Client: This site on an archaeal DUF86 domain-containing protein mixes oily side chains with charged ones across a mostly helical surface. How does a binder cover the oily parts without stranding charges away from water? I have an 81-residue minibinder to start from.

Target: MAKPSIKERIDEKIEQIDKFMEELYSSIPQSLELEDYKKDFKLKAICEHYFEKIIEAVEDLAFLVMNHKEFKYPEYENEIFDILYKNKIISEILTKKLKNAKGMRNFIAHQYGKIDDVLVYHAIFEELEKDINEFLDNIKEVMR

Starting binder: SNFKNPEDMKEYLDDLLEDILKEEGLSKSSRDIAKALLKATEKVVNDPSLSEAEKIEQLKILIIKAEYVRDKVEIEKAEQQ

The predicted pose of the binder on its target:
């Protein structure tokens, strides 16, 4: 078995993200009140786990695309989405959304209960699905 | 970034979060988060079990989260244009 090409690794990462998204959203109710979310420690664990996994995989995909397209490597890790924007792969708005999601992932490990629950709740139930699917669509377009 | 004590940090947090809450057309999510951060700020400042150094550390984290909400609100405003 030969090692996958960068293009094959991009396809595999897209599939991995799609799988994580499907697992997450099939495991949680379609809608839920914030106060009910706060009470459900299993649901919170699921949401936090998948949020971290999905954002990590999105970053991995961004780096794979940068490598495949031979863009200049960023000096700082937090610049990866800016590079995709500068090369017209994602919009300015989506860039800001992904950078915010990465920022939130970085501080989720500090479990302060009420605050992190509110942040994660709104990210999962209102923002993540749309933003990640838009990102994947943009990547698929530039890979055609 | 030049905060030296919890009282200055609380003032910054309160000012930032109250400005967010004044935004016309603020999303329910941004409102919920801003209100939660105001309550957490008050809780940290008044927690007798935390040393001043521990309060400073907790307030630094809350500042990062409040600035996340400010950025979220700016994104929401840009989407409306």
């Amino acid at each position: 078995m030969a090692k996958p090409s960068i293009k094959e690794r991009i396809d595999e990462k897209i599939e991995q993200i799609d799988k994580f998204m499907e697992e997450l959203y099939s495991s949680i109710p379609q809608s839920l009140e914030l106060e009910d979310y706060k009470k459900d420690f299993k649901l919170k664990a699921i949401c936090e786990h998948y949020f971290e996994k999905i954002i990590e995989a999105v970053e991995d995909l961004a780096f794979l695309v940068m490598n495949h397209k031979e863009f200049k490597y960023p000096e700082y890790e937090n610049e990866i989405f800016d590079i995709l924007y500068k090369n017209k792969i994602i919009s300015e708005i989506l860039t800001k959304k992904l950078k915010n999601a990465k920022g939130m992932r970085n501080f989720i490990a500090h479990q302060y209960g009420k605050i992190d629950d509110v942040l994660v709740y709104h990210a999962i139930f209102e923002e993540l699905e749309k933003d990640i699917n838009e990102f994947l669509d943009n990547i698929k377009e530039v890979m055609r | 970034s030049n905060f030296k004590n919890p009282e200055d940090m609380k003032e910054y947090l309160d000012d930032l979060l109250e400005d967010i809450l004044k935004e016309e057309g603020l999303s329910k999510s941004s409102r919920d988060i801003a209100k939660a951060l105001l309550k957490a700020t008050e809780k940290v400042v008044n927690d007798p079990s935390l040393s001043e150094a521990e309060k400073i550390e907790q307030l630094k984290i809350l500042i990062i989260k409040a600035e996340y909400v400010r950025d979220k609100v700016e994104i929401e405003k840009a989407e409306q244009q």

Consultant: Its second helix lays S29, D32, I33 and L37 along the target stretch from I115 to H122. Its third helix sets I64, K65 and Y68 around target F107 and forms salt bridges to target D116, E127 and K97. All structures and binding outcomes here are computed, with none measured in a lab.

Client: Which way does affinity move with binder mutations D to S at position 32 and I to Q at position 75?

Consultant: Downward, by prediction. Binder D32 hydrogen-bonds to target H122, and I75 rests against target K96 and K97. The candidate has no reliable pose, so either loss could be responsible.

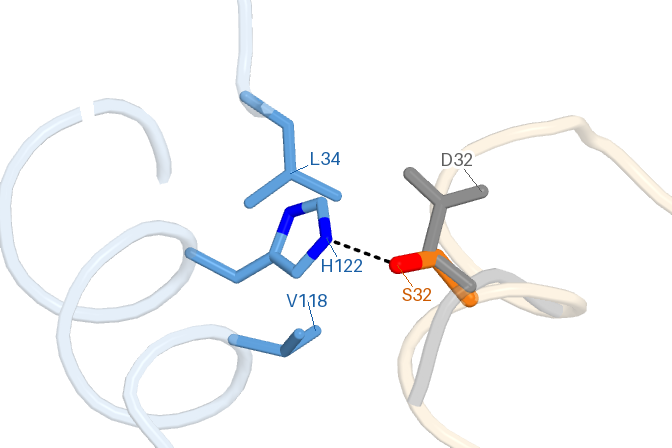
D to S at position 32, with the old side chain gray, the new one orange, and target L34, V118 and H122 blue. Only one of the repeated predictions is pictured each time, with dashes for its possible hydrogen bonds; the discussion ignores those that don't recur across predictions.

Client: With D to L at position 32 and Y to M at position 68, would binding suffer?

Consultant: Yes, predicted binding suffers badly. Binder Y68 spans target N100, M104, F107 and L119, a patch that flexible methionine may fill poorly. But the D32 hydrogen bond is also removed, and no clear pose emerges to separate the effects.

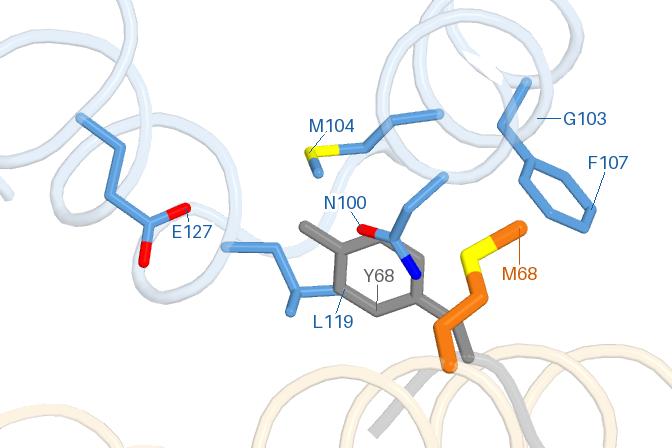
Y to M at position 68, with target N100, M104, F107 and L119.

Client: How does A to E at position 40 with L to I at position 62 fare?

Consultant: About equally in the prediction. Neither position has a lasting target contact before or after. The starting binder remains the working design.

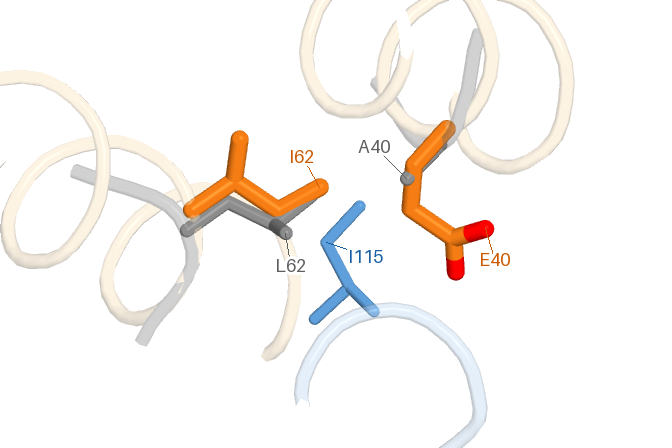
A to E at position 40 and L to I at position 62, with target I115.

Client: Do K to T at position 65 and E to R at position 79 reduce binding?

Consultant: Yes, they are predicted to. Binder K65 loses its salt bridge to target D116, and binder E79 its bridge to target K97. Threonine only grazes target N100 and L119, while arginine finds no steady partner. The binder shifts, gaining some contacts and shedding others.

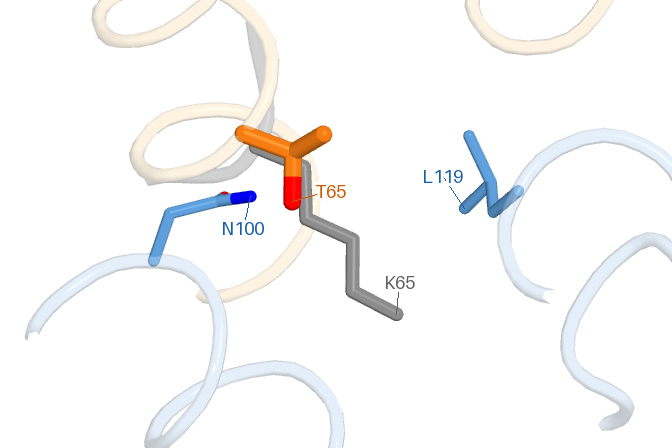
K to T at position 65, with target N100 and L119 and the old binder overlaid on the new pose.

Client: Is D to L at position 32 with E to L at position 79 deleterious?

Consultant: Yes, severely so in the model. Leucine can reproduce neither the hydrogen bond to target H122 nor the salt bridge to target K97. That may explain it, though the candidate's placement is uncertain.

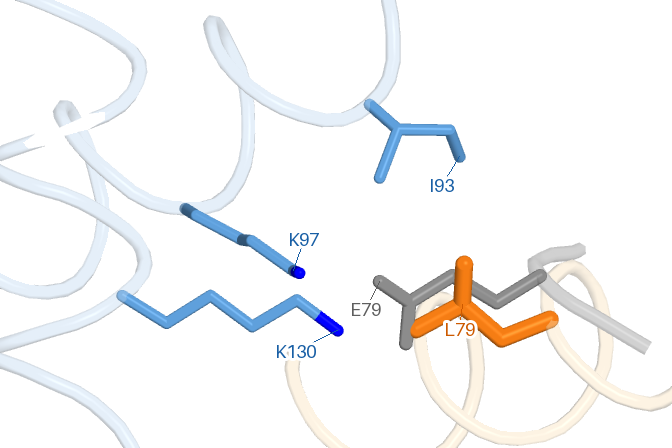
E to L at position 79, with target I93, K97 and K130.

Client: Would I to M at position 61 and Y to Q at position 68 hurt the binder's grip?

Consultant: Yes, a weaker grip is expected. The pose moves, and position 61 trades target Y112 for F107. Glutamine keeps only target N100 from tyrosine's broad footprint, which suggests the ring is missed, although neither mutation is isolated.

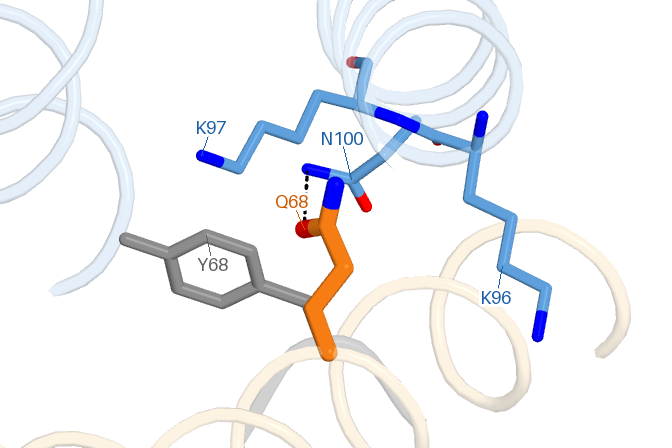
Y to Q at position 68, with target K96, K97 and N100 and the old binder overlaid on the new pose.

Client: Where does affinity go with I to M at position 33 and L to F at position 37?

Consultant: It is predicted to drop. Binder I33 nestles against target V118, L119 and H122, and L37 against target I115. Both replacements are still hydrophobic, so shape may be the trouble, but there is no dependable pose to confirm it.

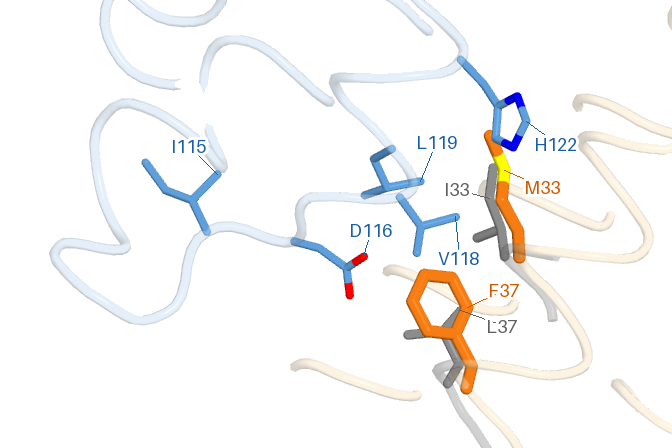
I to M at position 33 and L to F at position 37, with target I115, V118, L119 and H122.

Client: Would binding suffer from I to L at position 61 and E to N at position 79?

Consultant: Yes, modelled binding suffers. Position 61 moves from target Y112 to F107, and the shorter, neutral N79 lets go of target I93 and K97. As the binder shifts, its S29 gains a hydrogen bond to target E126, but its I33, I64 and Y68 each lose packing.

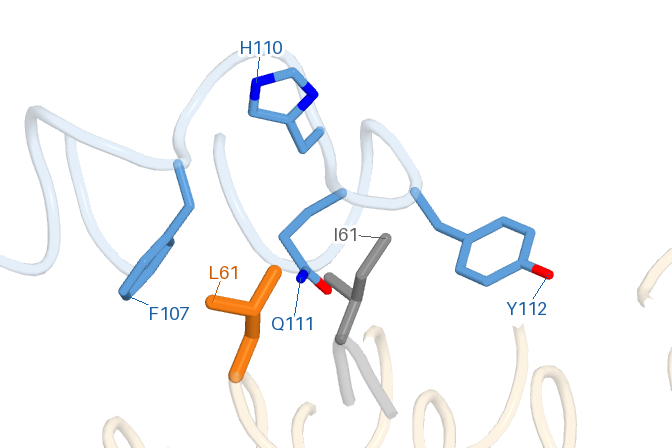
I to L at position 61, with target F107, H110, Q111 and Y112.

Client: How does A to V at position 78 with E to L at position 79 compare with the working design?

Consultant: It is predicted to fare worse. Binder A78 only brushes target I93, whereas E79 leans on it and pairs with target K97. Losing that charge is a plausible cause, but the new contacts are unresolved and valine may contribute.

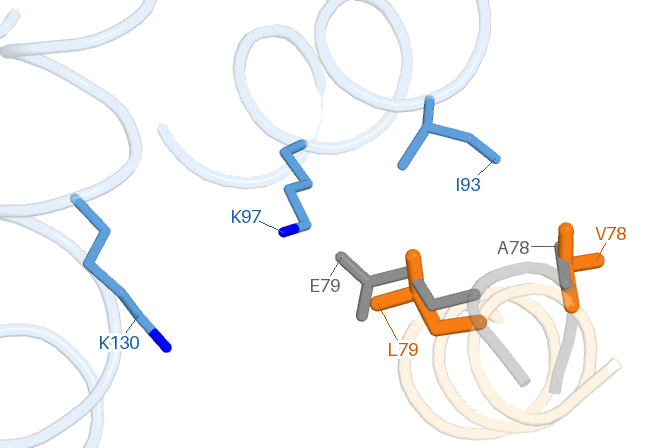
E to L at position 79 and A to V at position 78, with target I93, K97 and K130.

Client: Do I to Y at position 64 and I to F at position 75 reduce binding?

Consultant: Yes, computed binding falls sharply. Binder I64 meets target F107, and I75 lies along target K96 and K97. Aromatic rings may be too bulky at one or both spots, although no trustworthy pose shows this.

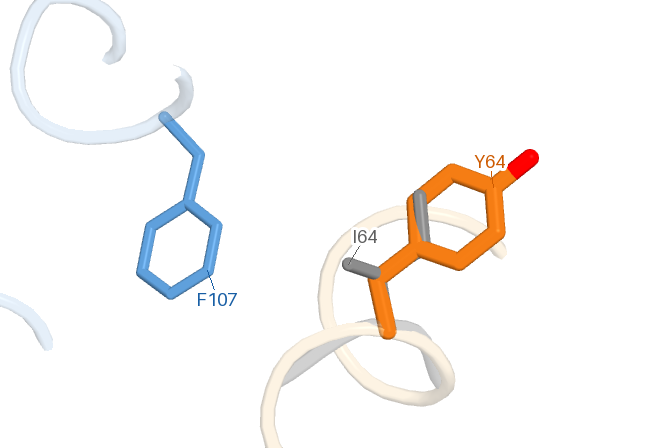
I to Y at position 64, with target F107 and the candidate overlaid on the earlier pose.

Client: Is Q to M at position 58 deleterious?

Consultant: Yes, by prediction. Glutamine skims target Y112, while methionine settles against both Y112 and F107. The added packing looks helpful, so the contacts do not explain the decline.

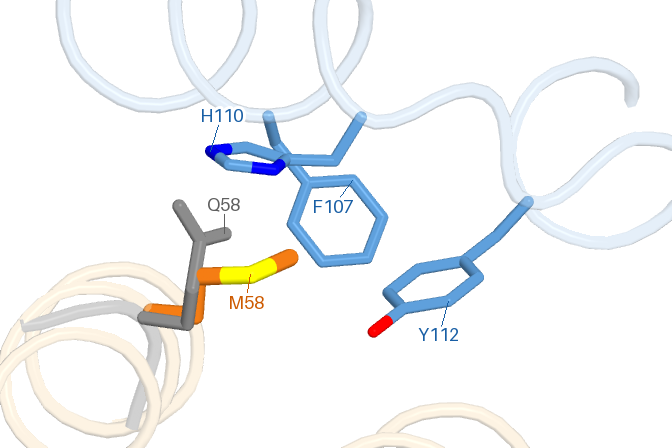
Q to M at position 58, with target F107, H110 and Y112 and the old binder overlaid on the new pose.

Client: Would I to Y at position 61 hurt the grip?

Consultant: No, it is expected to hold steady. Tyrosine gives up target Y112 to lie against target H110 and hydrogen-bond with it, apparently an even exchange. The mutation is not kept.

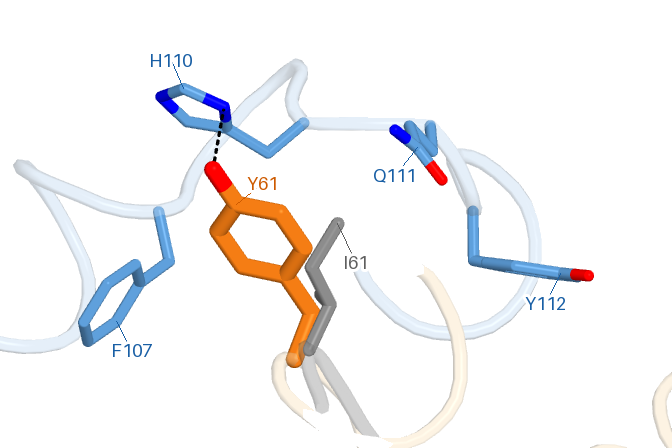
I to Y at position 61, with target F107, H110, Q111 and Y112.

Client: Which way do I to V at position 33 and I to D at position 61 shift affinity?

Consultant: Upward, in the prediction, and this becomes the working design. Valine keeps target V118 and L119 but loses H122, while aspartate leaves target Y112 without a steady new partner. Binder D32 and K65 also lose some packing. These losses do not explain the gain.

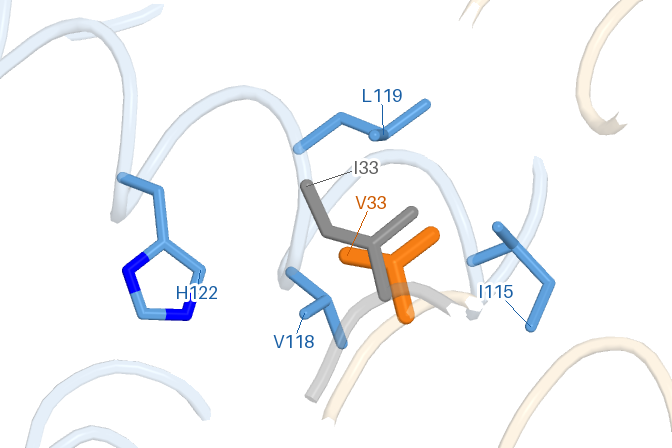
I to V at position 33, with target I115, V118, L119 and H122.

Client: If V to I at position 33 follows, would binding suffer?

Consultant: No, predicted binding improves, and the mutation is kept. Isoleucine's extra carbon reaches target H122 in place of V118. Binder S29 gains a hydrogen bond to target E126, though E79 loses packing against target K97. The working design now differs from the start only by D61, so aspartate earns the credit for the earlier gain.

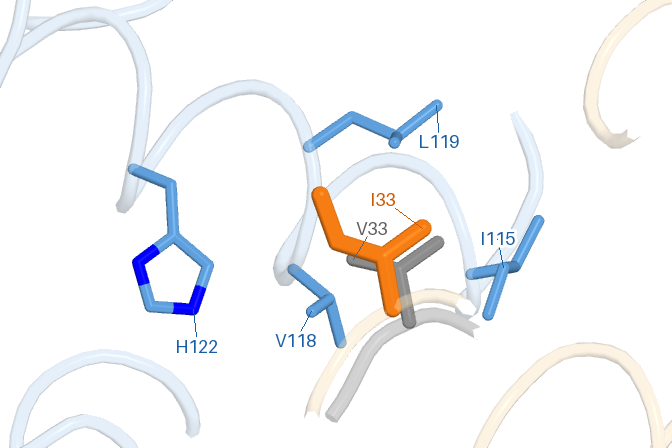
V to I at position 33, with target I115, V118, L119 and H122.

Client: How does A to L at position 78 fare?

Consultant: About equally, as modelled. Leucine reaches target I93 and K96, where alanine scarcely meets I93, but the bond from binder S29 to target E126 disappears, perhaps cancelling the benefit. Alanine stays.

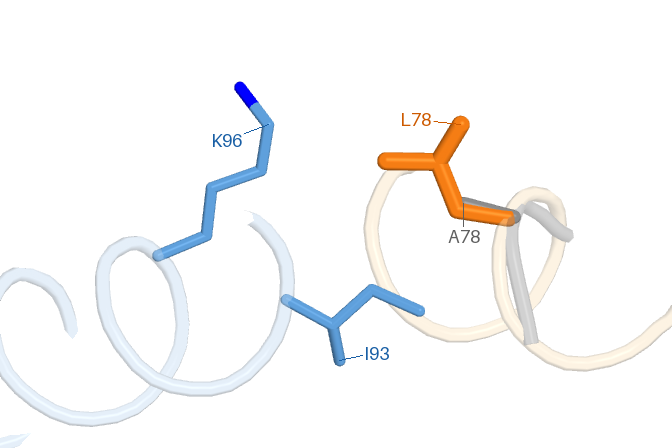
A to L at position 78, with target I93 and K96.

Client: Do D to V at position 32 and K to D at position 43 reduce binding?

Consultant: No, they increase predicted binding, and both enter the working design. By now D32 only grazes target H122, while valine lightly touches target L34, V118 and H122. A small hydrophobe may suit that oily edge. Position 43 has no stable contact either way, but its charge reversal could matter, so neither mutation gets sole credit.

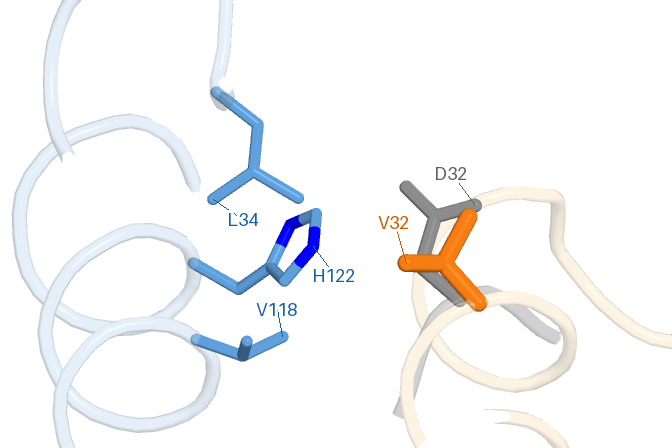
D to V at position 32, with target L34, V118 and H122.

Client: Is K to Q at position 65 deleterious?

Consultant: Yes, it is predicted to be. Glutamine keeps target F107 and L119 but loses I115, and the salt bridge to target D116 becomes a hydrogen bond. A new contact between binder V44 and target K114 does not make up for it. Lysine's charge and reach probably both help.

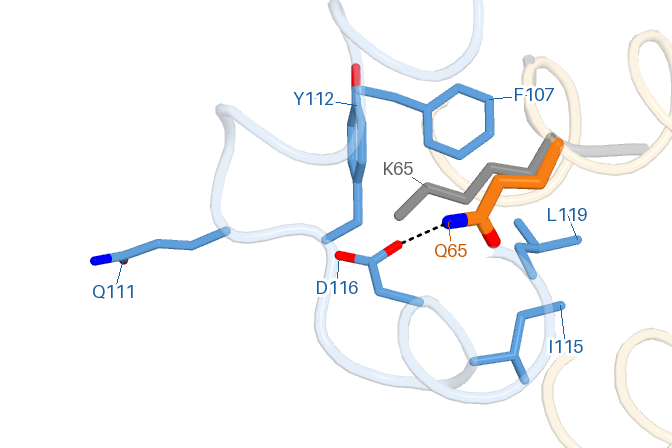
K to Q at position 65, with target F107, I115, D116 and L119.

Client: Would K to F at position 65 and Y to F at position 68 hurt the grip?

Consultant: Yes, the modelled grip weakens greatly. Phenylalanine at 65 cannot pair with target D116. Binder Y68 has broad packing and a backbone hydrogen bond with target N100, and its replacement keeps the ring but drops the hydroxyl. Without a credible pose, the cost of each mutation is unknown.

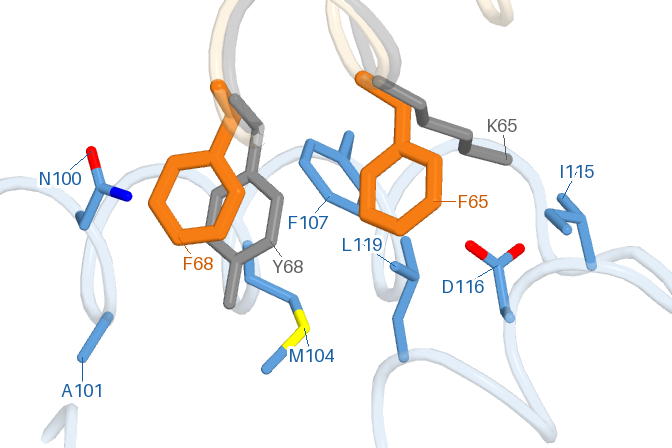
K to F at position 65 and Y to F at position 68, overlaid on the earlier pose with target N100, M104, F107 and D116.

Client: In which direction does S to N at position 30 move affinity?

Consultant: Downward, according to the prediction. Neither side chain has a persistent target contact, so the interface offers no explanation.

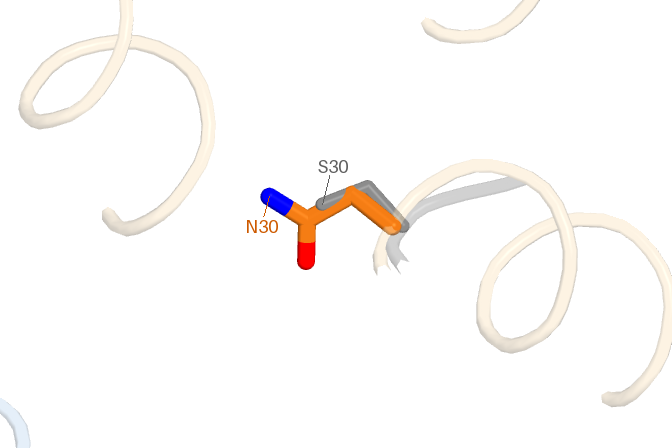
S to N at position 30, with no target residue close enough to draw.

Client: Which design comes out best overall?

Consultant: The one carrying D to V at position 32, K to D at position 43 and I to D at position 61. It is predicted to bind far better than the start, with a confidently modelled interface.

Final binder: SNFKNPEDMKEYLDDLLEDILKEEGLSKSSRVIAKALLKATEDVVNDPSLSEAEKIEQLKDLIIKAEYVRDKVEIEKAEQQ

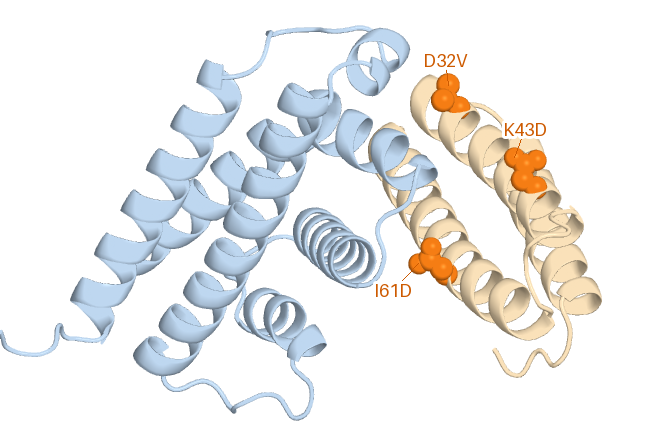
The final complex, with the target pale blue, the binder pale orange and side chains that differ from the start as orange spheres.

Client: So what does this target want from a binder?

Consultant: The predictions favor a hydrophobic center bordered by matched charges. On the third helix, that means aromatic Y68 over target N100, M104, F107 and L119, aliphatic I64 against F107, and I75 along K96 and K97. Binder K65, K72 and E79 pair with target D116, E127 and K97, respectively. On the second helix, I33 and L37 cover target L119, H122 and I115, while small, polar S29 bonds to target E126.

Single-mutation comparisons support K65 over glutamine, I33 over valine, and D61 over isoleucine, even though D61 has no steady contact. V32 and D43 are favored as a pair. The other interface preferences rest on paired mutations or, for S29 and K72, on contacts alone.

The predictions discourage removing the charges at 65 and 79, replacing Y68, and putting rings at 64 and 75 together. They also disfavor asparagine at 30 and adding hydrophobic contact for its own sake, which brings no gain at 78 and a loss at 58.